# Reading a Nanobody Interface, One Mutation at a Time

A tyrosine is the landmark of this binding site: more of the nanobody's side chains reach it than any other target residue. The target is a GntR family transcriptional regulator from a Cloimonadota bacterium, possibly one domain of it. Such proteins typically control bacterial genes by binding DNA.

Target sequence: MKFNDNIPIYLQIKEEIENAIITSSLKEEEAIPSIRTLAQQYRLNPQTVSNAISELLNQGVLFKKRGIGMFVEKGAQTRLTKAKRKKFLEIDLQACIEKSKSLGLTKTELIKTIEANYPVGGE

Starting nanobody: QVQLVESGGGLVQAGDSLRLSCAASGRGINHADLGWFRQAPGKERERVASITSIGGIIDYADSVKGRFTISRDNAKRTLYLQMNTLKPEDTAVYYCAADFLGVREYWGQGTQVTVSS

Here is the predicted structure of the unmutated complex.
């Protein structure tokens, strides 16, 4: 199982939908699969999927077309990318840096690791 | 643009083992459900094994359970199919596939596996 036991499952489902939007695997104004379809596909309780969808609706990432389904809101990709990028730089990366310091990793070692995992020259 | 490239096919004898690899690239590939499909001459393409992106849920076709093992290495962006105790019935072109929430599907070009009796 790939679910993280320390995080509520519905937040992990929410994040997967967000990642699909950010990477353009799910395009703006495109329908998403139904709650029932997602629950069957991932062997989840429909209420768990419903909780994830409800948060995305409340945040304006998704919208309903009555009787048709749920769709990705215009501008959702840009808003999600901006928010996730900001959170990553300000919170997640900072936490990783502090942990690296506590483990005695040097700035040089961290930069070397980063360079090894990015294509040289961005090509 | 998602790309999937299969390798590891070949001609083997019944009872032999083969390991197929699928090099997967593209934005969000680690969030795709991945799978192996096969198509024997004159037959419809059938699912062999699949592994979901969330939950890591693995499914096998009944005909391969206990003989085949699917795995994925997200760091290497590679999907594997270990095929043990091969039978002539396993002869087919094997395809790697990526599926994004059932909305987008991508397919490789296939690799031939031939199992002689």
């Amino acid at each position: 199982m790939k679910f993280n036991d320390n995080i509520p499952i519905y937040l992990q489902i929410k994040e997967e939908i967000e990642n699909a939007i950010i990477t353009s695997s799910l395009k703006e104004e495109e329908a998403i699969p139904s709650i029932r379809t997602l629950a069957q596909q991932y062997r989840l309780n429909p209420q768990t999927v419903s909780n994830a969808i409800s948060e995305l609706l409340n945040q304006g990432v998704l919208f309903k077309k009555r009787g048709i389904g749920m769709f990705v809101e215009k501008g959702a990709q840009t808003r999600l990318t901006k928010a996730k990028r900001k959170k990553f730089l300000e919170i997640d990366l900072q936490a990783c840096i502090e942990k690296s310091k506590s483990l005695g990793l040097t700035k040089t070692e961290l930069i070397k690791t980063i360079e090894a995992n990015y294509p040289v020259g961005g090509e | 643009q998602v790309q999937l490239v299969e390798s590891g096919g070949g001609l083997v004898q019944a009872g032999d083992s083969l390991r197929l690899s699928c090099a997967a690239s593209g934005r969000g590939i680690n969030h795709a459900d991945l799978g192996w499909f096969r198509q024997a001459p004159g037959k419809e393409r059938e699912r062999v094994a699949s592994i979901t992106s969330i939950g890591g849920i693995i499914d096998y076709a009944d005909s391969v359970k206990g003989r085949f093992t699917i795995s994925r290495d997200n760091a290497k962006r590679t999907l594997y199919l270990q095929m043990n105790t091969l039978k002539p019935e396993d002869t087919a072109v094997y395809y790697c596939a990526a599926d994004f929430l059932g909305v987008r599907e991508y397919w490789g070009q296939g690799t031939q596996v031939t199992v002689s009796s």

Residues are numbered sequentially along each chain. The landmark is the target's Y42. The site also offers acidic E16 and E30, basic K27 and R43, and nonpolar residues such as I13, L26 and P33. The nanobody meets it with three loops, CDR1, CDR2 and CDR3.

All structures and binding outcomes here are computed, not measured, and only experiments could confirm them. Each step tests a change against the best design so far, the template, which at first is the starting design.

## 1. L101→Y

What happens when L101, in the nanobody's CDR3, becomes tyrosine? The leucine packs against the target's P33, nonpolar against nonpolar. The mutation ranks worse than the template, which stays in place. The model gives Y101 no dependable position; a bulkier side chain with a polar hydroxyl may fit less easily here.

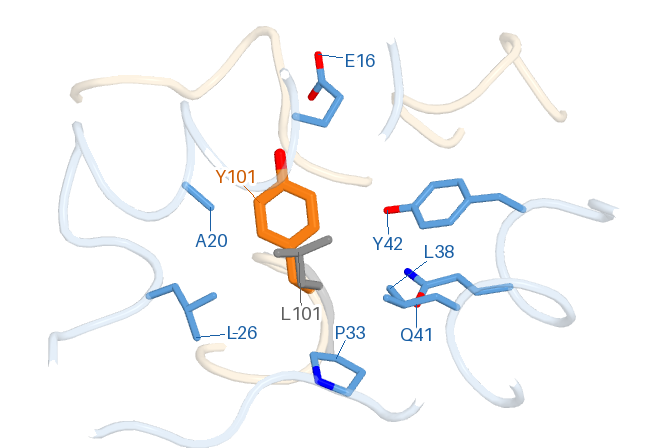
L101→Y modelled on the earlier pose, with the old side chain gray, the new one orange, and target residues including P33, A20 and Y42 blue. Throughout, dashed lines are the polar contacts of just the one model drawn; the discussion ignores those that don't recur across predictions.

## 2. D33→P

Can proline stand in for D33 in CDR1? The aspartate hydrogen-bonds to the target's Q41 and Y42. With proline, the design is a poorer predicted binder, and the template is kept. The placement of P33 is uncertain, but a proline side chain cannot hydrogen-bond, which probably costs something here.

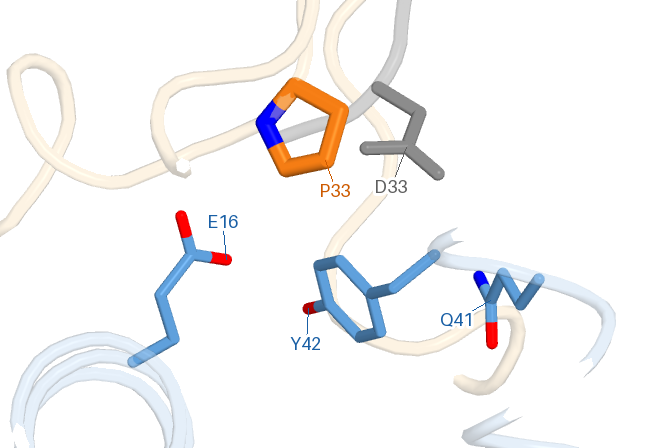
Close-up of D33→P with target residues E16, Q41 and Y42.

## 3. I54→R with G56→V

How does CDR2 respond to two mutations at once, I54→R and G56→V? I54 packs on the target's F3, I13, E16 and Y42, while G56 makes only slight contact with K2. The pair underperforms the template in silico and is dropped. Neither new side chain is placed reliably. Putting a charge where isoleucine met nonpolar neighbors may hurt, but the test cannot separate the two changes.

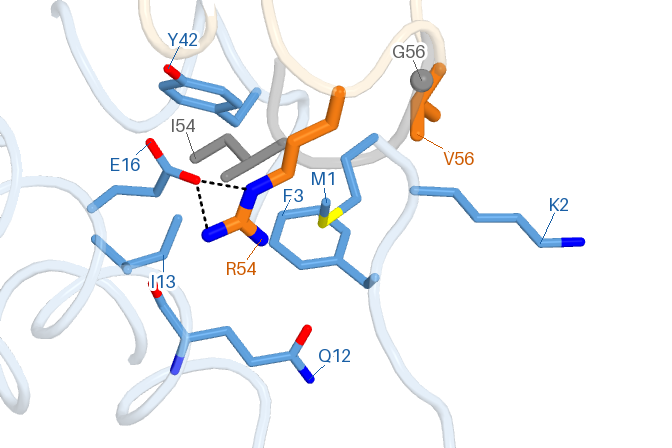
Close-up of I54→R and G56→V with target residues including F3, I13, E16 and Y42.

## 4. D59→F

Does an aromatic ring serve at position 59 of CDR2? The nanobody's D59 forms a salt bridge with the target's R43. Phenylalanine there is predicted to bind worse, so the template holds. The new ring has no trustworthy pose, but it carries no negative charge to pair with R43, a likely part of the loss.

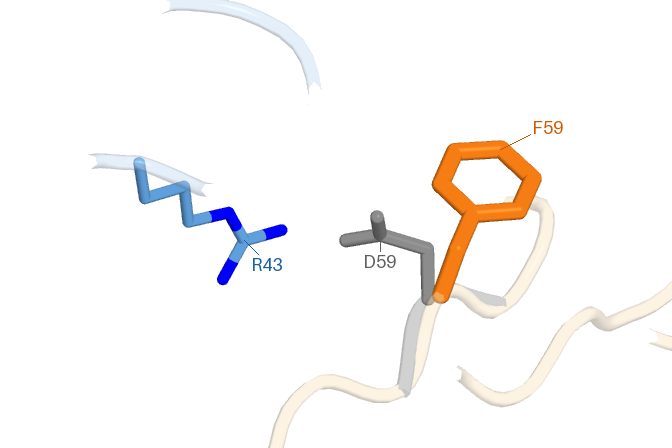
D59→F modelled on the earlier pose, beside the target's R43.

## 5. G56→A with F100→I

What if CDR2 takes G56→A while CDR3 takes F100→I? G56 has only marginal contact with the target's K2; F100 packs on S25. Together the mutations rank lower than the template, which remains. The model is unsure of both new side chains. Isoleucine is smaller than phenylalanine and lacks its ring, so it may cover less surface, though G56→A could share the blame.

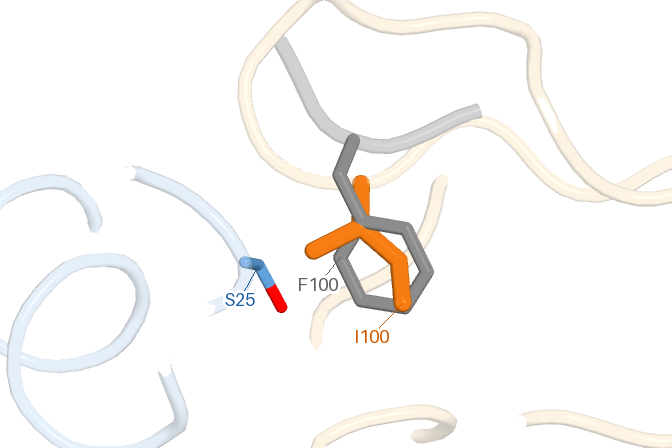
F100→I modelled on the earlier pose, beside the target's S25.

## 6. D33→T with F100→N

And if D33→T is paired with F100→N? The template's D33 hydrogen-bonds to the target's Q41 and Y42, and its F100 packs on S25. The double mutant is a poorer predicted binder and is not carried forward. Neither replacement settles into a clear position. Asparagine gives up a large nonpolar surface and threonine is shorter than aspartate; either could matter.

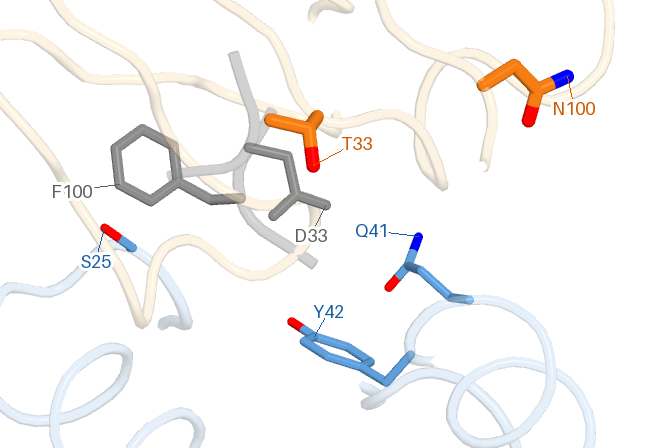
Close-up of D33→T and F100→N with target residues S25, Q41 and Y42.

## 7. D59→M

Could a flexible, nonpolar side chain replace D59 and its salt bridge to the target's R43? In silico, D59→M performs about as well as the template, which is retained. The predicted pose changes, and M59 now packs on the target's L26, E30 and P33. These new contacts perhaps offset the lost charge pairing.

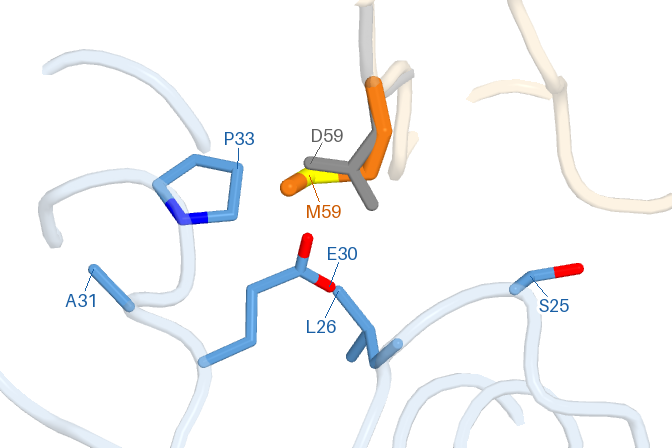
D59→M in its new pose, with the old binder overlaid and target residues S25, L26, E30, A31 and P33.

## 8. I57→Q

Is a polar side chain tolerated at I57, the CDR2 residue that packs on the target's Y42 and R43? The mutation I57→Q ranks level with the template, so nothing changes. Q57 lacks a confident placement, and the contacts do not explain the tie. Glutamine's similar reach might preserve some packing.

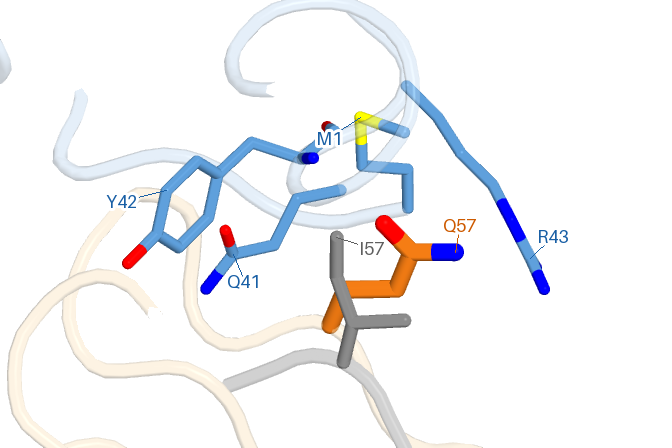
Close-up of I57→Q with target residues M1, Q41, Y42 and R43.

## 9. D33→N

What does D33→N do, trading a charged side chain for a neutral one of nearly the same size? The aspartate hydrogen-bonds to the target's Q41 and Y42. The asparagine version is predicted to bind far better, and it becomes the new template. N33 hydrogen-bonds to Y42 and also packs on it, while the nanobody's L101 gains contact with A20. A polar but uncharged group probably suits this spot beside the tyrosine.

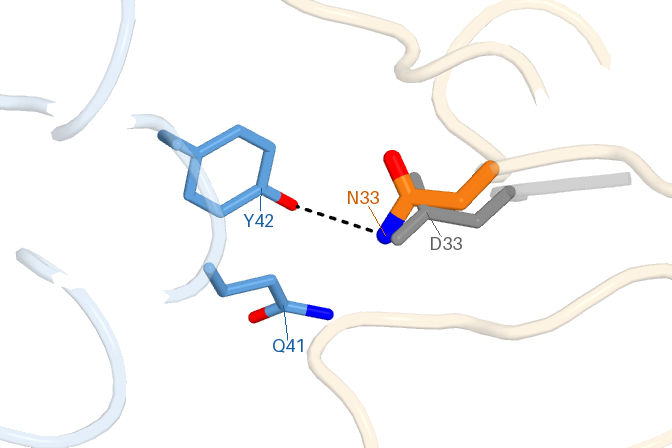
Close-up of D33→N with target residues Q41 and Y42.

## 10. D59→Q

With N33 in place, can D59 also become neutral? In this template D59 only grazes the target's R43. Even so, D59→Q ranks far worse, and the template stands. Q59 has no reliable pose, and such light contact does not account for so large a drop. Losing a negative charge near a basic residue may contribute.

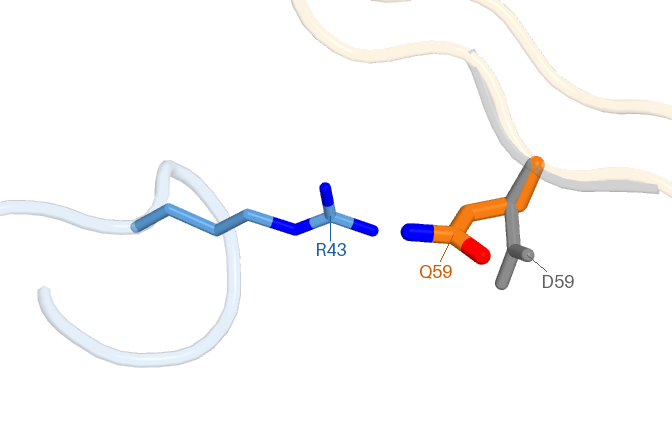
D59→Q modelled on the earlier pose, beside the target's R43.

## 11. H31→Y

Would tyrosine do the work of H31 in CDR1? The histidine packs on the target's E16 and N19 and hydrogen-bonds to both. H31→Y is predicted to bind worse, leaving the template unchanged. Y31 still packs on both residues and hydrogen-bonds to N19, but the bond to E16 is gone, which may explain the loss.

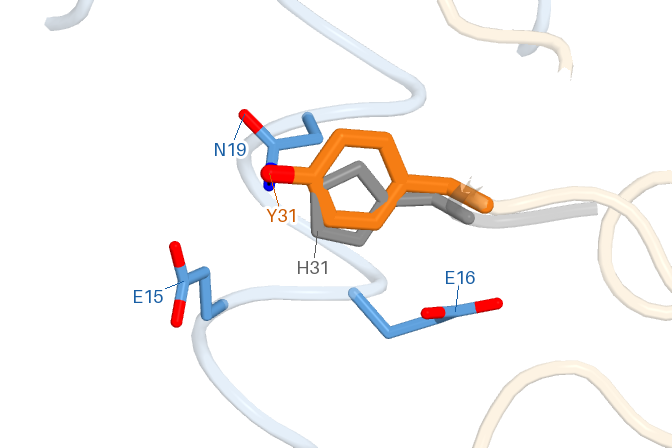
Close-up of H31→Y with target residues E15, E16 and N19.

## 12. H31→F with I57→S

What if H31→F arrives together with I57→S? H31 packs on and hydrogen-bonds to the target's E16 and N19; I57 packs on Y42 and R43. The pair ranks far lower than the template and is set aside. Neither new side chain is confidently placed. Phenylalanine cannot hydrogen-bond through its side chain, and serine is much smaller than isoleucine; their shares cannot be separated.

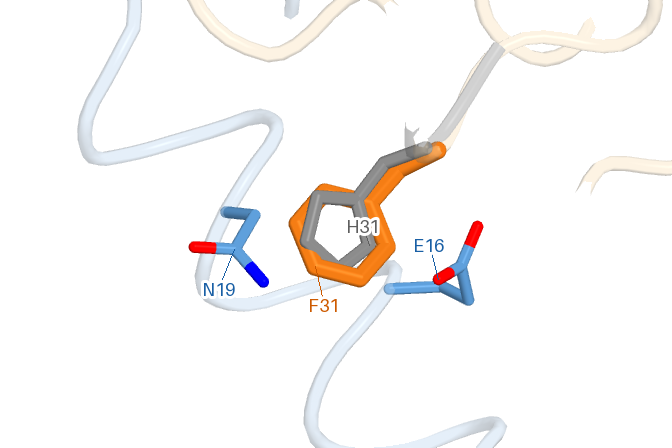
H31→F modelled on the earlier pose, with target residues E16 and N19.

## 13. H31→D

How does an acidic side chain fare at 31, where histidine packs on and hydrogen-bonds to the target's E16 and N19? H31→D is a far poorer predicted binder, and the template continues. The position of D31 is unclear, but a negative charge near the acidic E16 would be expected to repel.

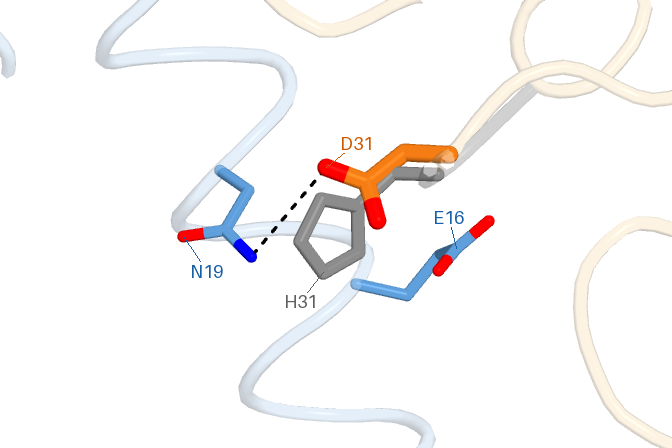
Close-up of H31→D with target residues E16 and N19.

## 14. R104→L

Does CDR3 need the charge on R104? This arginine forms a salt bridge with the target's E30, hydrogen-bonds to the backbone of S25 and packs on S25. With R104→L, the design underperforms the template by a wide margin in silico, so the arginine stays. L104 cannot be placed with confidence, but leucine can neither pair with E30's charge nor form that side-chain hydrogen bond.

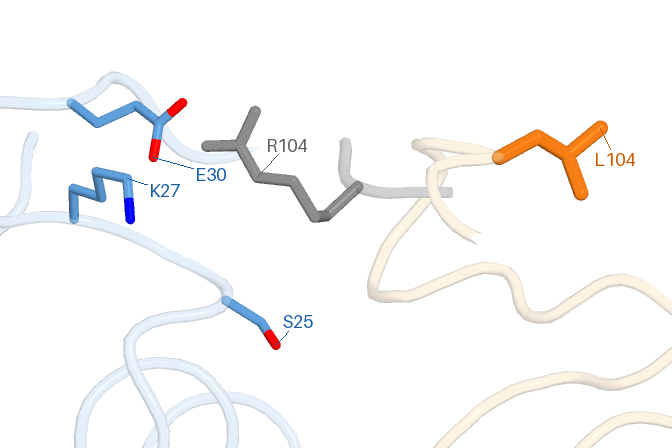
R104→L modelled on the earlier pose, with target residues S25, K27 and E30.

## 15. S53→G

Can CDR2 give up the side chain of S53, which hydrogen-bonds to the target's E16? S53→G ranks about even with the template, which is kept. G53 forms a backbone-to-backbone hydrogen bond with the target's M1, and nearby contacts shift: I54 gains F3 but loses I13, and N33 no longer packs on Y42. Gains and losses may roughly cancel.

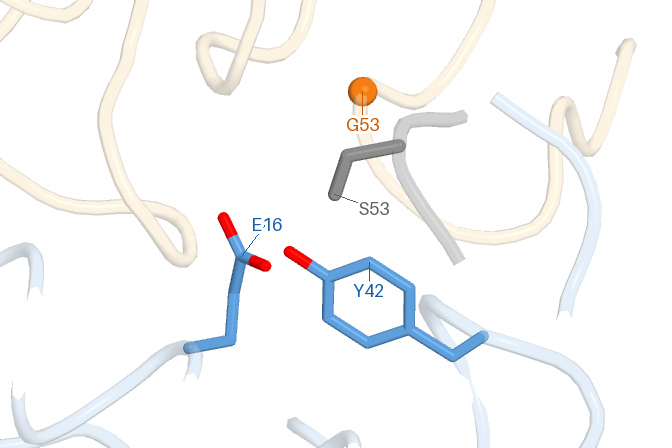
Close-up of S53→G with target residues E16 and Y42.

## 16. G28→L with Y106→F

What follows when CDR1 takes G28→L and CDR3 takes Y106→F? G28 scarcely meets the target's T23, and Y106 scarcely meets S25. The double mutant outperforms the template in silico and replaces it. L28 now packs on N19, I22 and T23, while F106 still makes little contact. The nanobody's F100 also gains A20 and T23, though R104 no longer packs on S25. Leucine's added nonpolar surface is a plausible cause, but the mutations were not tested apart.

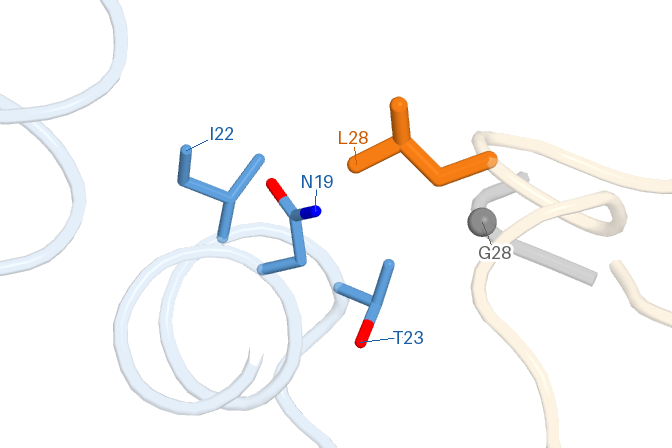
Close-up of G28→L with target residues N19, I22 and T23.

## 17. G55→R

What can a long, charged side chain do at G55 in CDR2, where glycine just touches the target's M1, K2 and F3? G55→R is a better predicted binder than the template and takes its place. R55 packs on I9 and L44 and hydrogen-bonds to the backbone of Y42 and R43. Elsewhere, the backbone of L101 gains a hydrogen bond to Q41, while I54 loses F3 and G56 loses a backbone bond to M1. Arginine's length and polar end probably let it make contacts that glycine cannot.

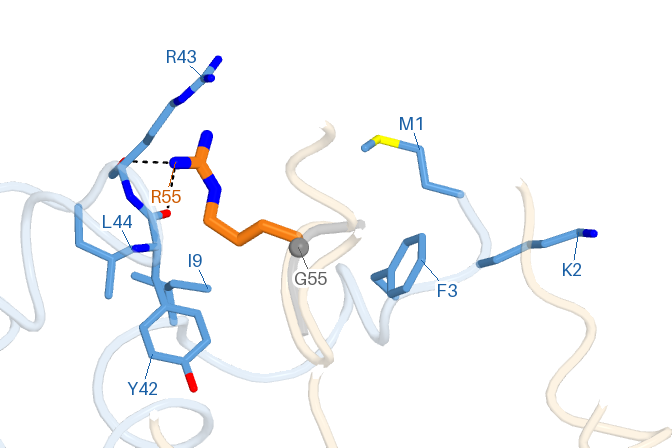
Close-up of G55→R with target residues including I9, Y42, R43 and L44.

## The final design

The best design overall carries D33→N, G28→L, Y106→F and G55→R, and ranks far better than the starting nanobody.

Final nanobody: QVQLVESGGGLVQAGDSLRLSCAASGRLINHANLGWFRQAPGKERERVASITSIRGIIDYADSVKGRFTISRDNAKRTLYLQMNTLKPEDTAVYYCAADFLGVREFWGQGTQVTVSS

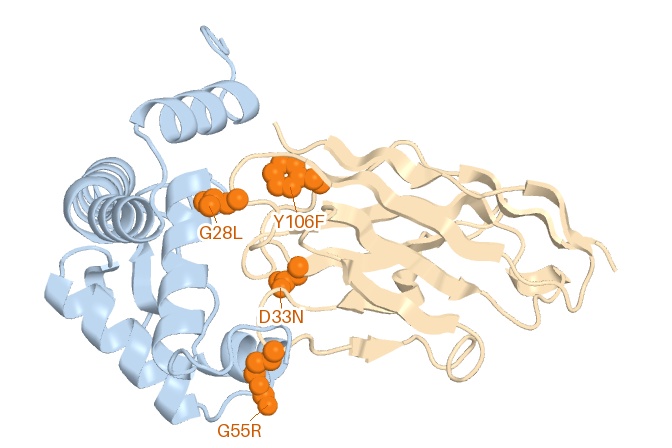
The whole final complex, with the target pale blue, the binder pale orange, and side chains that differ from the start shown as orange spheres.

## What this target wants from a binder

The predictions favor a nanobody that surrounds the target's Y42 with modest polar and nonpolar side chains. At 33, asparagine is best: aspartate ranks well below it, proline does worse still, and threonine failed only in company with another mutation. T52, I54 and I57 also pack on Y42. Position 57 appears to tolerate glutamine, while arginine at 54 and serine at 57 were tested only in losing pairs.

Beside E16 and N19, histidine is favored at 31. Tyrosine is weaker, and an acidic residue is best avoided. S53 bonds to E16 in the model, yet glycine ranks about the same there.

Charge matters at the edges. R104 should stay basic to face E30. D59 is the safest choice near R43; glutamine and phenylalanine lose, although methionine holds level by adopting another pose.

CDR3 favors nonpolar side chains: F100 against A20, T23 and S25, L101 against a largely nonpolar patch including A20, P33 and L38, and V103 against L26 and P33. Tyrosine at 101 looks unfavorable, while the evidence against changing F100 comes only from pairs.

Finally, glycines with little contact can be openings. Arginine at 55 is supported by its own test; leucine at 28 is promising, but shares its gain with Y106→F.